Side-chain choices for a nanobody against an abasic site processing protein

A surface that mixes charged loops and helices with nonpolar strands poses a chemical problem: a binder must displace water from the oily parts without leaving buried polar groups unpaired. The site considered here, on an abasic site processing protein from Burkholderiales, presented that problem to a nanobody. All structures and binding effects were model predictions, and experiments might show otherwise.

The target sequence, possibly one domain of the protein: MRSTGFSGLGRGRHTHGLILVDAFYENVAGPDGKNIVLEFRPDPPQTLLVACVWSHWRASKPGEQDLLSFAIITDDPPPEIAEAGHDRCPVAIKQENIDAWLNPEPRNLDASDAILEDKLRPYYVHRLAP

The starting nanobody: QVQLQESGGGLVQAGGSLRLSCTTSGFTVSKAASSWFRQAPGEEREFVGAIRRKGGNTYYADSVKGRFTISRDNAKNTFYLQMNSLKTEDTAVYYCAAALHDLAHLGRELNMEYWGQGTQVTVSS

Predicted starting complex, target first:
Amino acid sequence: MRSTGFSGLGRGRHTHGLILVDAFYENVAGPDGKNIVLEFRPDPPQTLLVACVWSHWRASKPGEQDLLSFAIITDDPPPEIAEAGHDRCPVAIKQENIDAWLNPEPRNLDASDAILEDKLRPYYVHRLAP
Amino acid sequence: QVQLQESGGGLVQAGGSLRLSCTTSGFTVSKAASSWFRQAPGEEREFVGAIRRKGGNTYYADSVKGRFTISRDNAKNTFYLQMNSLKTEDTAVYYCAAALHDLAHLGRELNMEYWGQGTQVTVSS
Repeated sequence: MRSTGFSGLGRGRHTHGLILVDAFYENVAGPDGKNIVLEFRPDPPQTLLVACVWSHWRASKPGEQDLLSFAIITDDPPPEIAEAGHDRCPVAIKQENIDAWLNPEPRNLDASDAILEDKLRPYYVHRLAP
Repeated sequence: QVQLQESGGGLVQAGGSLRLSCTTSGFTVSKAASSWFRQAPGEEREFVGAIRRKGGNTYYADSVKGRFTISRDNAKNTFYLQMNSLKTEDTAVYYCAAALHDLAHLGRELNMEYWGQGTQVTVSS
């Protein structure tokens, strides 16, 4: 789970998003206890629509620029990722939930949670990152 | 509507312990990832630690690992920072913060949606 994150979220300025992911890369402890990077991908191969949140941060001082950033949403890892040594997994959105995810009802956080709980669940395989 | 309020700050001698509390309202603490940040005078605000919404995994800045522990109590709608073996360099205003989702990088300020007002911790030699 070491996707390079964008950051930043403000009330009323955050937006649900999706990013296309064929594989993701995570740091885990190797056999000697040192960090290694694993590449995870679905098997059979498929492109995932991974849930994210992005935000617009307005500059408040002269000389600073506005920031646009996003962060990937994660959940508990499935067994094959946990056994590989990583403690979280990106949330893949099912095709039938895309519209509801991208167009959330205002003040209905339970509906958004339900979409994230009703996630696409591919089987993940891994290899040492190139 | 959403509010976070820190409590438990104060003056403590080096080597001592202190427990900070962050009481939340307007959301259930189990529905959010929770983080602590701190800011010493003249310094940038820095990450201290976080606990994920799901699974309860915790993450800490290197400077506090082994000394600080985050926990939460869903019944009290509160999460905590237990600070042990305090050092003078731990002197700072401590802020609690929350994000509504388990985002990949809970140590980034810009990922936190809600913030407390801060509580002063002063560690004397």

Numbering runs sequentially along each chain and follows no antibody scheme. Residues belong to the nanobody unless identified as the target's. Each candidate was built on and compared with the best design so far, called the parent.

The first candidate carried L110T in CDR3, where leucine rested against target W57. Its predicted binding was on a par with that of the parent, which was kept. Threonine still touched target W57 and added a backbone hydrogen bond to target S55, while N57 lost its bond to target D87. These changes may have offset each other.

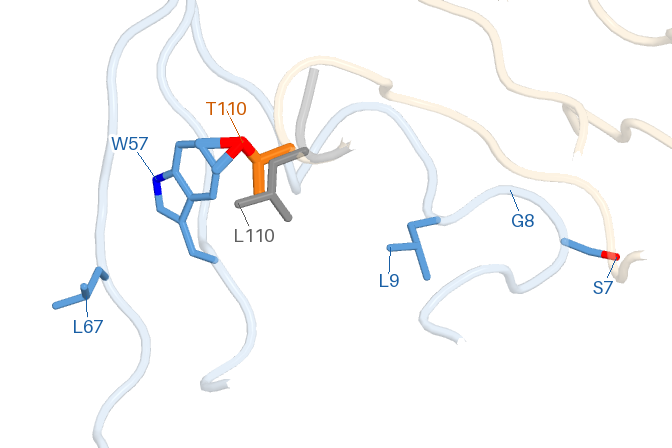
L110T is shown with target S7, G8, L9, W57 and L67, the old side chain in gray, the new one in orange and target residues in blue. Dashes in these pictures mark polar contacts in a single prediction; the discussion ignores those that don't recur across predictions.

K54R/R108S changed a CDR2 lysine that formed salt bridges with target D75 and E117, and a CDR3 arginine with no lasting target contact. When the pair was introduced, predicted binding weakened. R54 still lay against target D75 but bridged only to target E117, and K31 lost its salt bridge to target D113. Arginine may have fitted this acidic spot less well despite its equal charge, although R108S could have contributed.

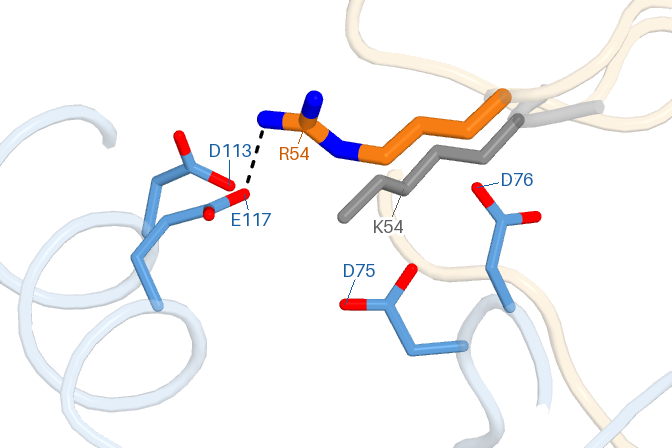
K54R is shown with target D75, D76, D113 and E117.

N57K replaced a CDR2 asparagine that hydrogen-bonded to target D87. The modelled interface was plausibly more stable, and this candidate became the parent. The nanobody shifted, with K57 lying against target D87 and forming a salt bridge to it. Giving the carboxylate a positive partner in place of a neutral one probably explained the gain.

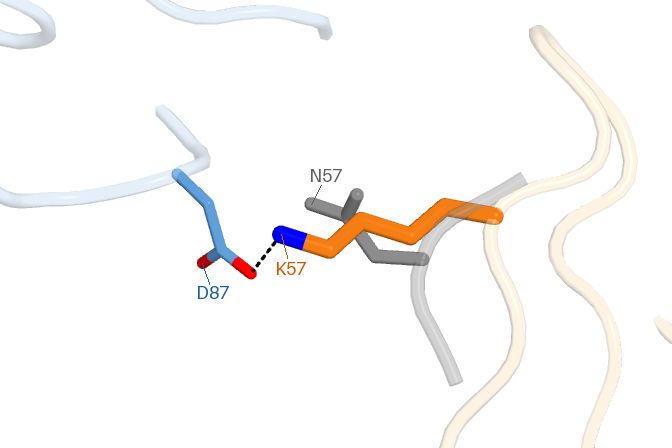
N57K is shown with target D87.

R52K/A104I altered a CDR2 arginine that hydrogen-bonded to target T74 near the like charge of target R88, and a CDR3 alanine whose backbone paired with that of target I72. The computed result was a large loss of binding. I104 kept the backbone bond and packed against target I72, but K52 only grazed target D76 and D87, and Y59 lost its hydrogen bond to target D87. The lost polar contacts may have outweighed the added packing.

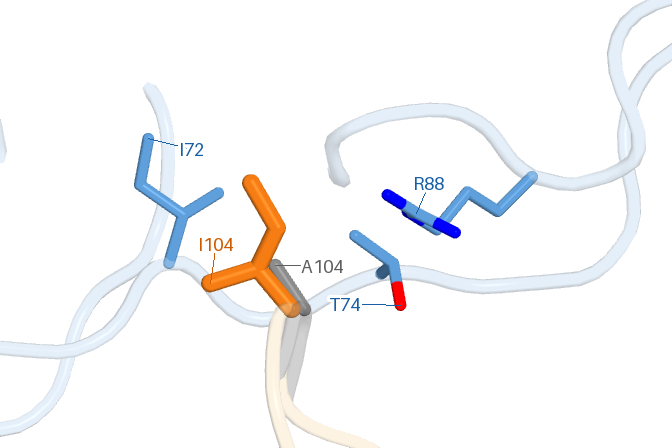
A104I is shown with target I72, T74 and R88.

D102G/M112L lay in CDR3, where D102 made backbone hydrogen bonds with target T74 and M112 brushed target H14 and W57. With these substitutions, binding was expected to weaken greatly. No reliable pose emerged, so new contacts could not be assessed. Glycine may have made the pairing backbone too flexible, but its effect was not separated from that of M112L.

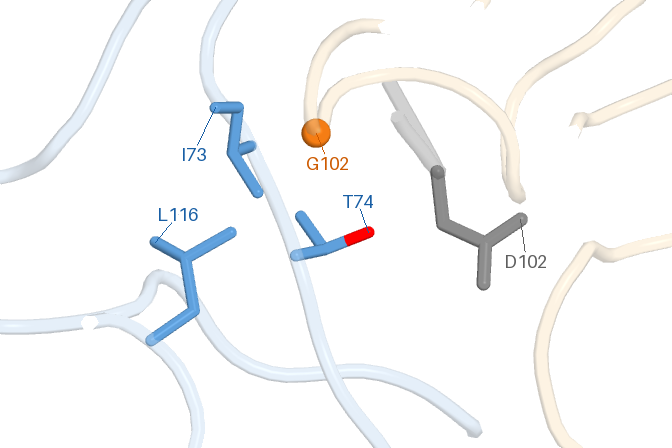
D102G, laid onto the parent's pose, is shown with target I73, T74 and L116.

N111S shortened a CDR3 residue in light contact with target A71. The predicted interface was plausibly less stable. Serine kept that light touch and L110 gained packing against target S69, but L110 lost a backbone bond to target S55 and L103 left target V53. The cost may have arisen indirectly, through the shape of the loop.

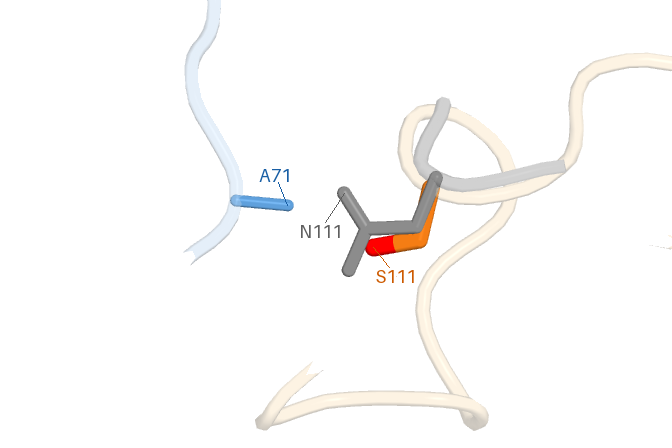
N111S is shown with target A71.

E113A removed the carboxylate from a CDR3 residue that leaned on target H14. Computed binding came out level with that of the parent, which was retained. Alanine still packed against target H14, suggesting that this contact needed no negative charge.

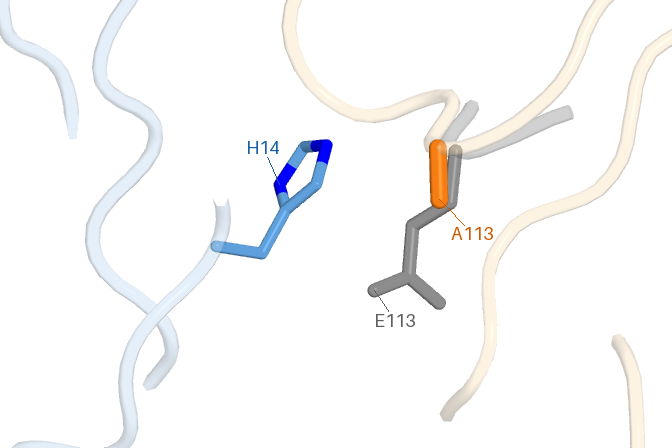
E113A is shown with target H14.

K54D reversed the charge of the lysine that bridged target D75 and E117 near target K119. Once it was introduced, predicted binding fell sharply. D54 sat near the like charge of target D76 in a shifted pose, and hydrogen bonds from R52 to target T74 and from Y59 to target D87 disappeared. Placing an acid among acids probably cost more than a new salt bridge from D102 to target R88 could repay.

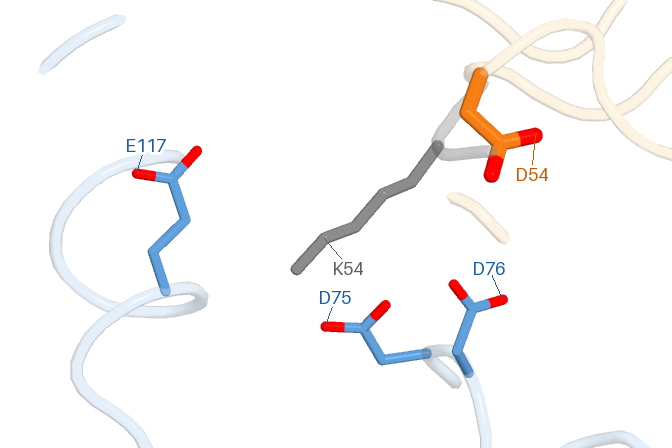
K54D is shown with target D75, D76 and E117.

K54Y/L100D replaced the same bridging lysine and a CDR3 leucine that touched target L109. The modelled complex was plausibly less stable. The pose moved, bringing Y54 against target D76, P77 and D87, while D100 stayed on target L109 and K31 lost its bridge to target D113. Either the missing salt bridges or a carboxylate pressed against a nonpolar side chain could have been responsible.

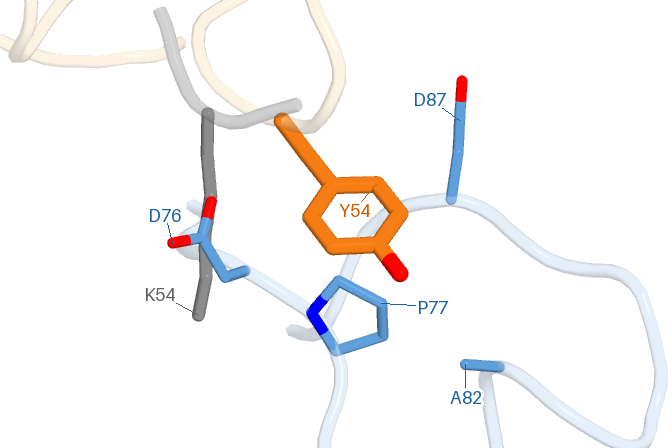
K54Y is shown with target D76, P77, A82 and D87, with the parent laid onto the new pose.

R52K alone revisited the arginine that hydrogen-bonded to target T74. The prediction was a loss of binding relative to the parent. Lysine gave up those bonds and scarcely reached target D76, while K57 and Y59 both lost contacts with target D87. It apparently kept a positive charge in the region of target R88 without arginine's compensating bonds. The loss was smaller than with R52K/A104I, suggesting that isoleucine had added a cost in that pair.

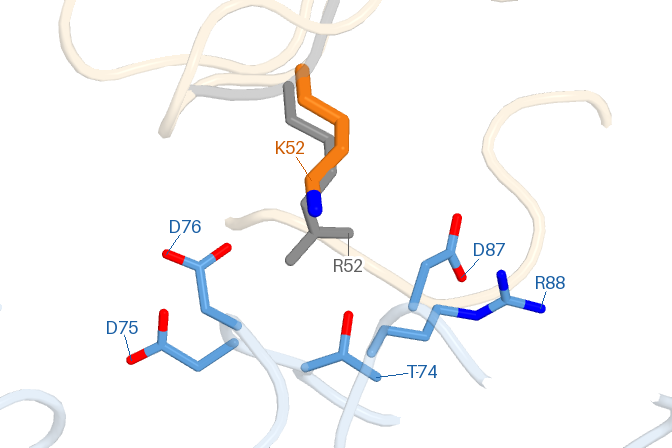
R52K is shown with target T74, D75, D76, D87 and R88.

K31R/H101V changed a CDR1 lysine that bridged D110 and D113 on a target helix, and a CDR3 histidine lying against target V53, I73 and W101. With both introduced, predicted binding improved, and this candidate became the parent. R31 kept the salt bridges, packed against target L109 and hydrogen-bonded to its backbone. V101 touched only target I73, and CDR3 traded some contacts, with N111 gaining a backbone bond to target H14 and packing against target A71. Arginine's extra hydrogen-bond donors and valine's nonpolar surface may both have helped.

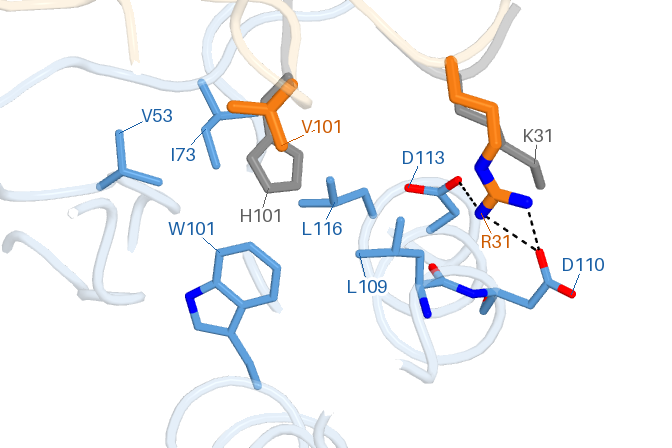
H101V and K31R are shown with target V53, I73, W101, L109, D110, D113 and L116.

R52T/R53K replaced the arginine bonded to target T74 beside target R88, and its neighbor, which bridged to target D113. The computed interface was plausibly more stable, and the pair was carried into the next parent. T52 made no persistent contact, K53 kept the bridge, and D102 gained a salt bridge to target R88. Unlike lysine, threonine removed the positive charge at position 52, which may have relieved repulsion enough to cover the lost hydrogen bonds. The share due to R53K remained unknown.

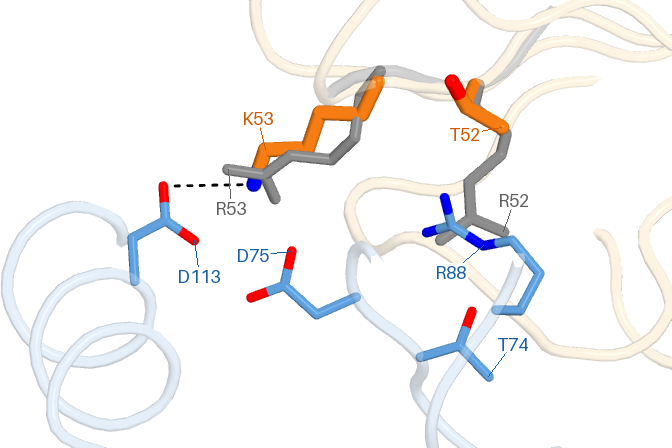
R52T and R53K are shown with target T74, D75, R88 and D113.

R31E/N111L changed the arginine paired with target D110 and D113, and the asparagine contacting target H14 and A71. Predicted binding showed a large loss, and the nanobody could not be placed with confidence. Repulsion between glutamate and the acidic helix was a likely cause, although leucine may also have disturbed CDR3.

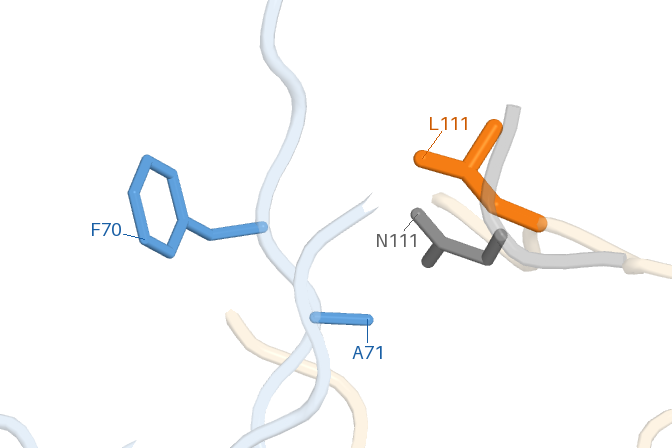
N111L, laid onto the parent's pose, is shown with target F70 and A71.

K53H/L103N altered the lysine bridging target D113 and a CDR3 leucine nestled against target A71 and I73. When these were introduced, modelled binding weakened greatly, leaving no dependable pose. A mostly neutral histidine would be a poor partner for an acid, and asparagine would bring an amide onto a nonpolar patch, so either could have contributed.

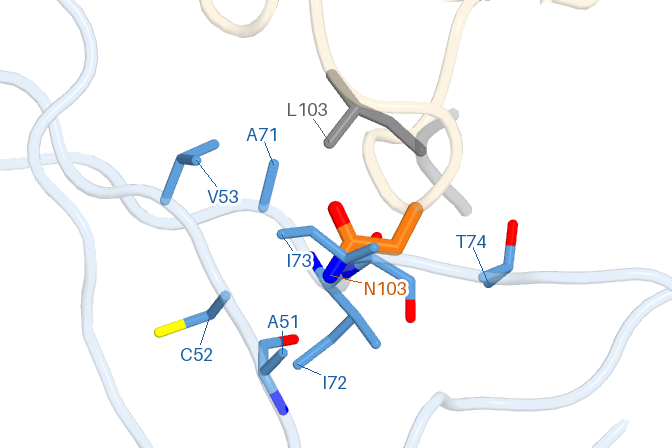
L103N, laid onto the parent's pose, is shown with target A51, C52, V53, A71, I72, I73 and T74.

Y59H/R108G replaced a CDR2 tyrosine that packed against and hydrogen-bonded to target D87, and the CDR3 arginine that lacked a steady partner. The predicted interface was plausibly far less stable. H59 kept the hydrogen bond without the packing, the pose shifted, D102 lost its bridge to target R88, and L103 left target I73. The smaller ring or a glycine-loosened loop might have caused the movement.

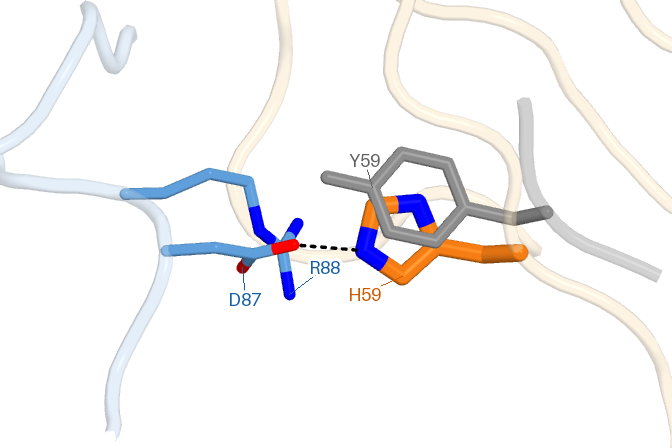
Y59H is shown with target D87 and R88.

E113D shortened a glutamate that, in this parent, packed against target R13 and H14 and made hydrogen bonds to them involving the backbone. The computed result was a loss of binding. Aspartate contacted only target H14, while N111 lost its hold on target H14 and A71. Since alanine had been tolerated in an earlier parent, the trouble may have been a carboxylate held closer to the backbone rather than shortness itself.

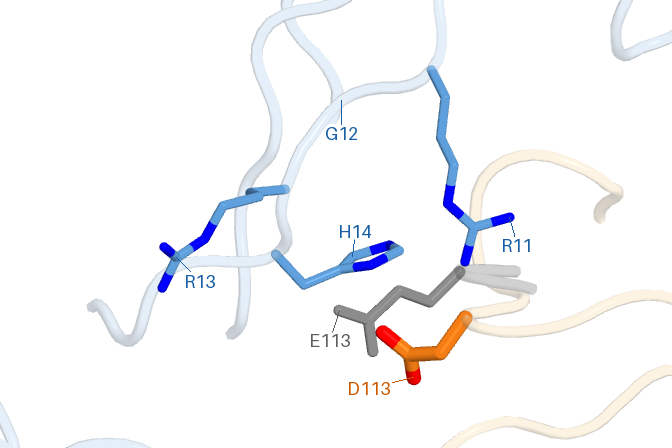
E113D is shown with target R11, G12, R13 and H14.

L103P replaced the leucine resting on target A71 and I73. With proline introduced, binding was expected to stay about the same, and the parent was kept. In a shifted pose, P103 only skimmed target residues A71 to T74, and some contacts with target R13 and H14 vanished. New contacts from E44 to target S3, V101 to target V53 and D102 to target T74 may have compensated.

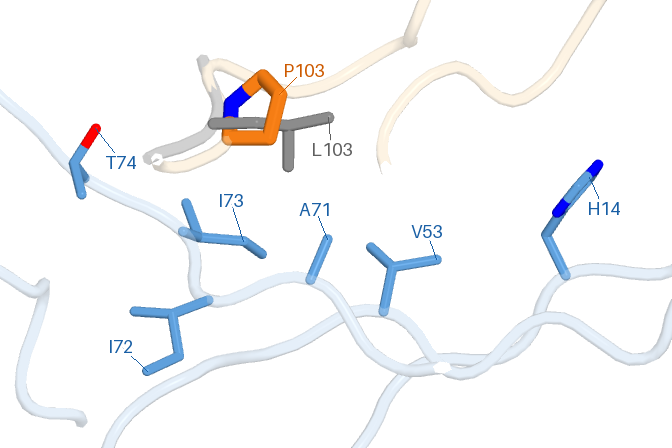
L103P is shown with target H14, V53, A71, I72, I73 and T74.

The best design overall carried K31R/R52T/R53K/N57K/H101V. It was predicted to bind far better than the start, through a confidently modelled interface.

Its sequence: QVQLQESGGGLVQAGGSLRLSCTTSGFTVSRAASSWFRQAPGEEREFVGAITKKGGKTYYADSVKGRFTISRDNAKNTFYLQMNSLKTEDTAVYYCAAALVDLAHLGRELNMEYWGQGTQVTVSS

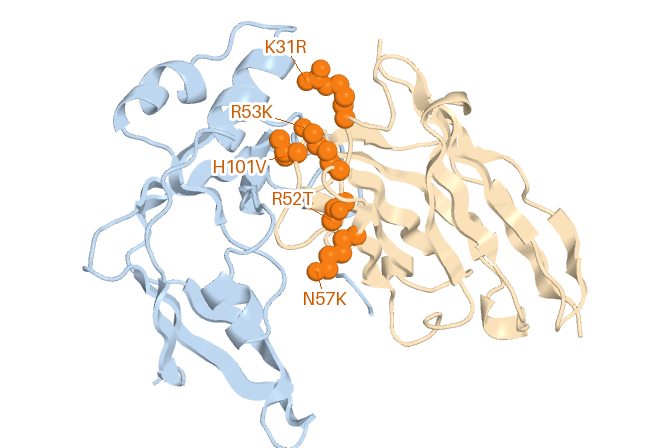
The whole final complex is shown with the target in pale blue, the nanobody in pale orange and side chains that differ from the start as orange spheres.

Against this target, the predictions favored positive side chains facing its acids: arginine at 31 for target D110 and D113, and lysines at 53 for target D113, at 54 for target D75 and E117, and at 57 for target D87, supported by tyrosine at 59. Position 52, near target R88, was the exception, and fared best as a small neutral threonine, tested only alongside R53K.

In CDR3, the favored design paired the backbones of D102 and A104 with target T74 and I72, and the charge of D102 with target R88. Nonpolar side chains at 100, 101, 103 and 110 covered target L109, I73, A71 and W57, while N111 and E113 met the target loop around H14. Threonine at 110, proline at 103 and alanine at 113 were tolerated without gain. The predictions argued most directly against aspartate at 54 or 113, lysine at 52 and serine at 111. Less certainly, because they came in pairs, they also disfavored acids at 31 or 100, glycines in CDR3, histidine at 53 or 59, a polar residue at 103 and added bulk at 104.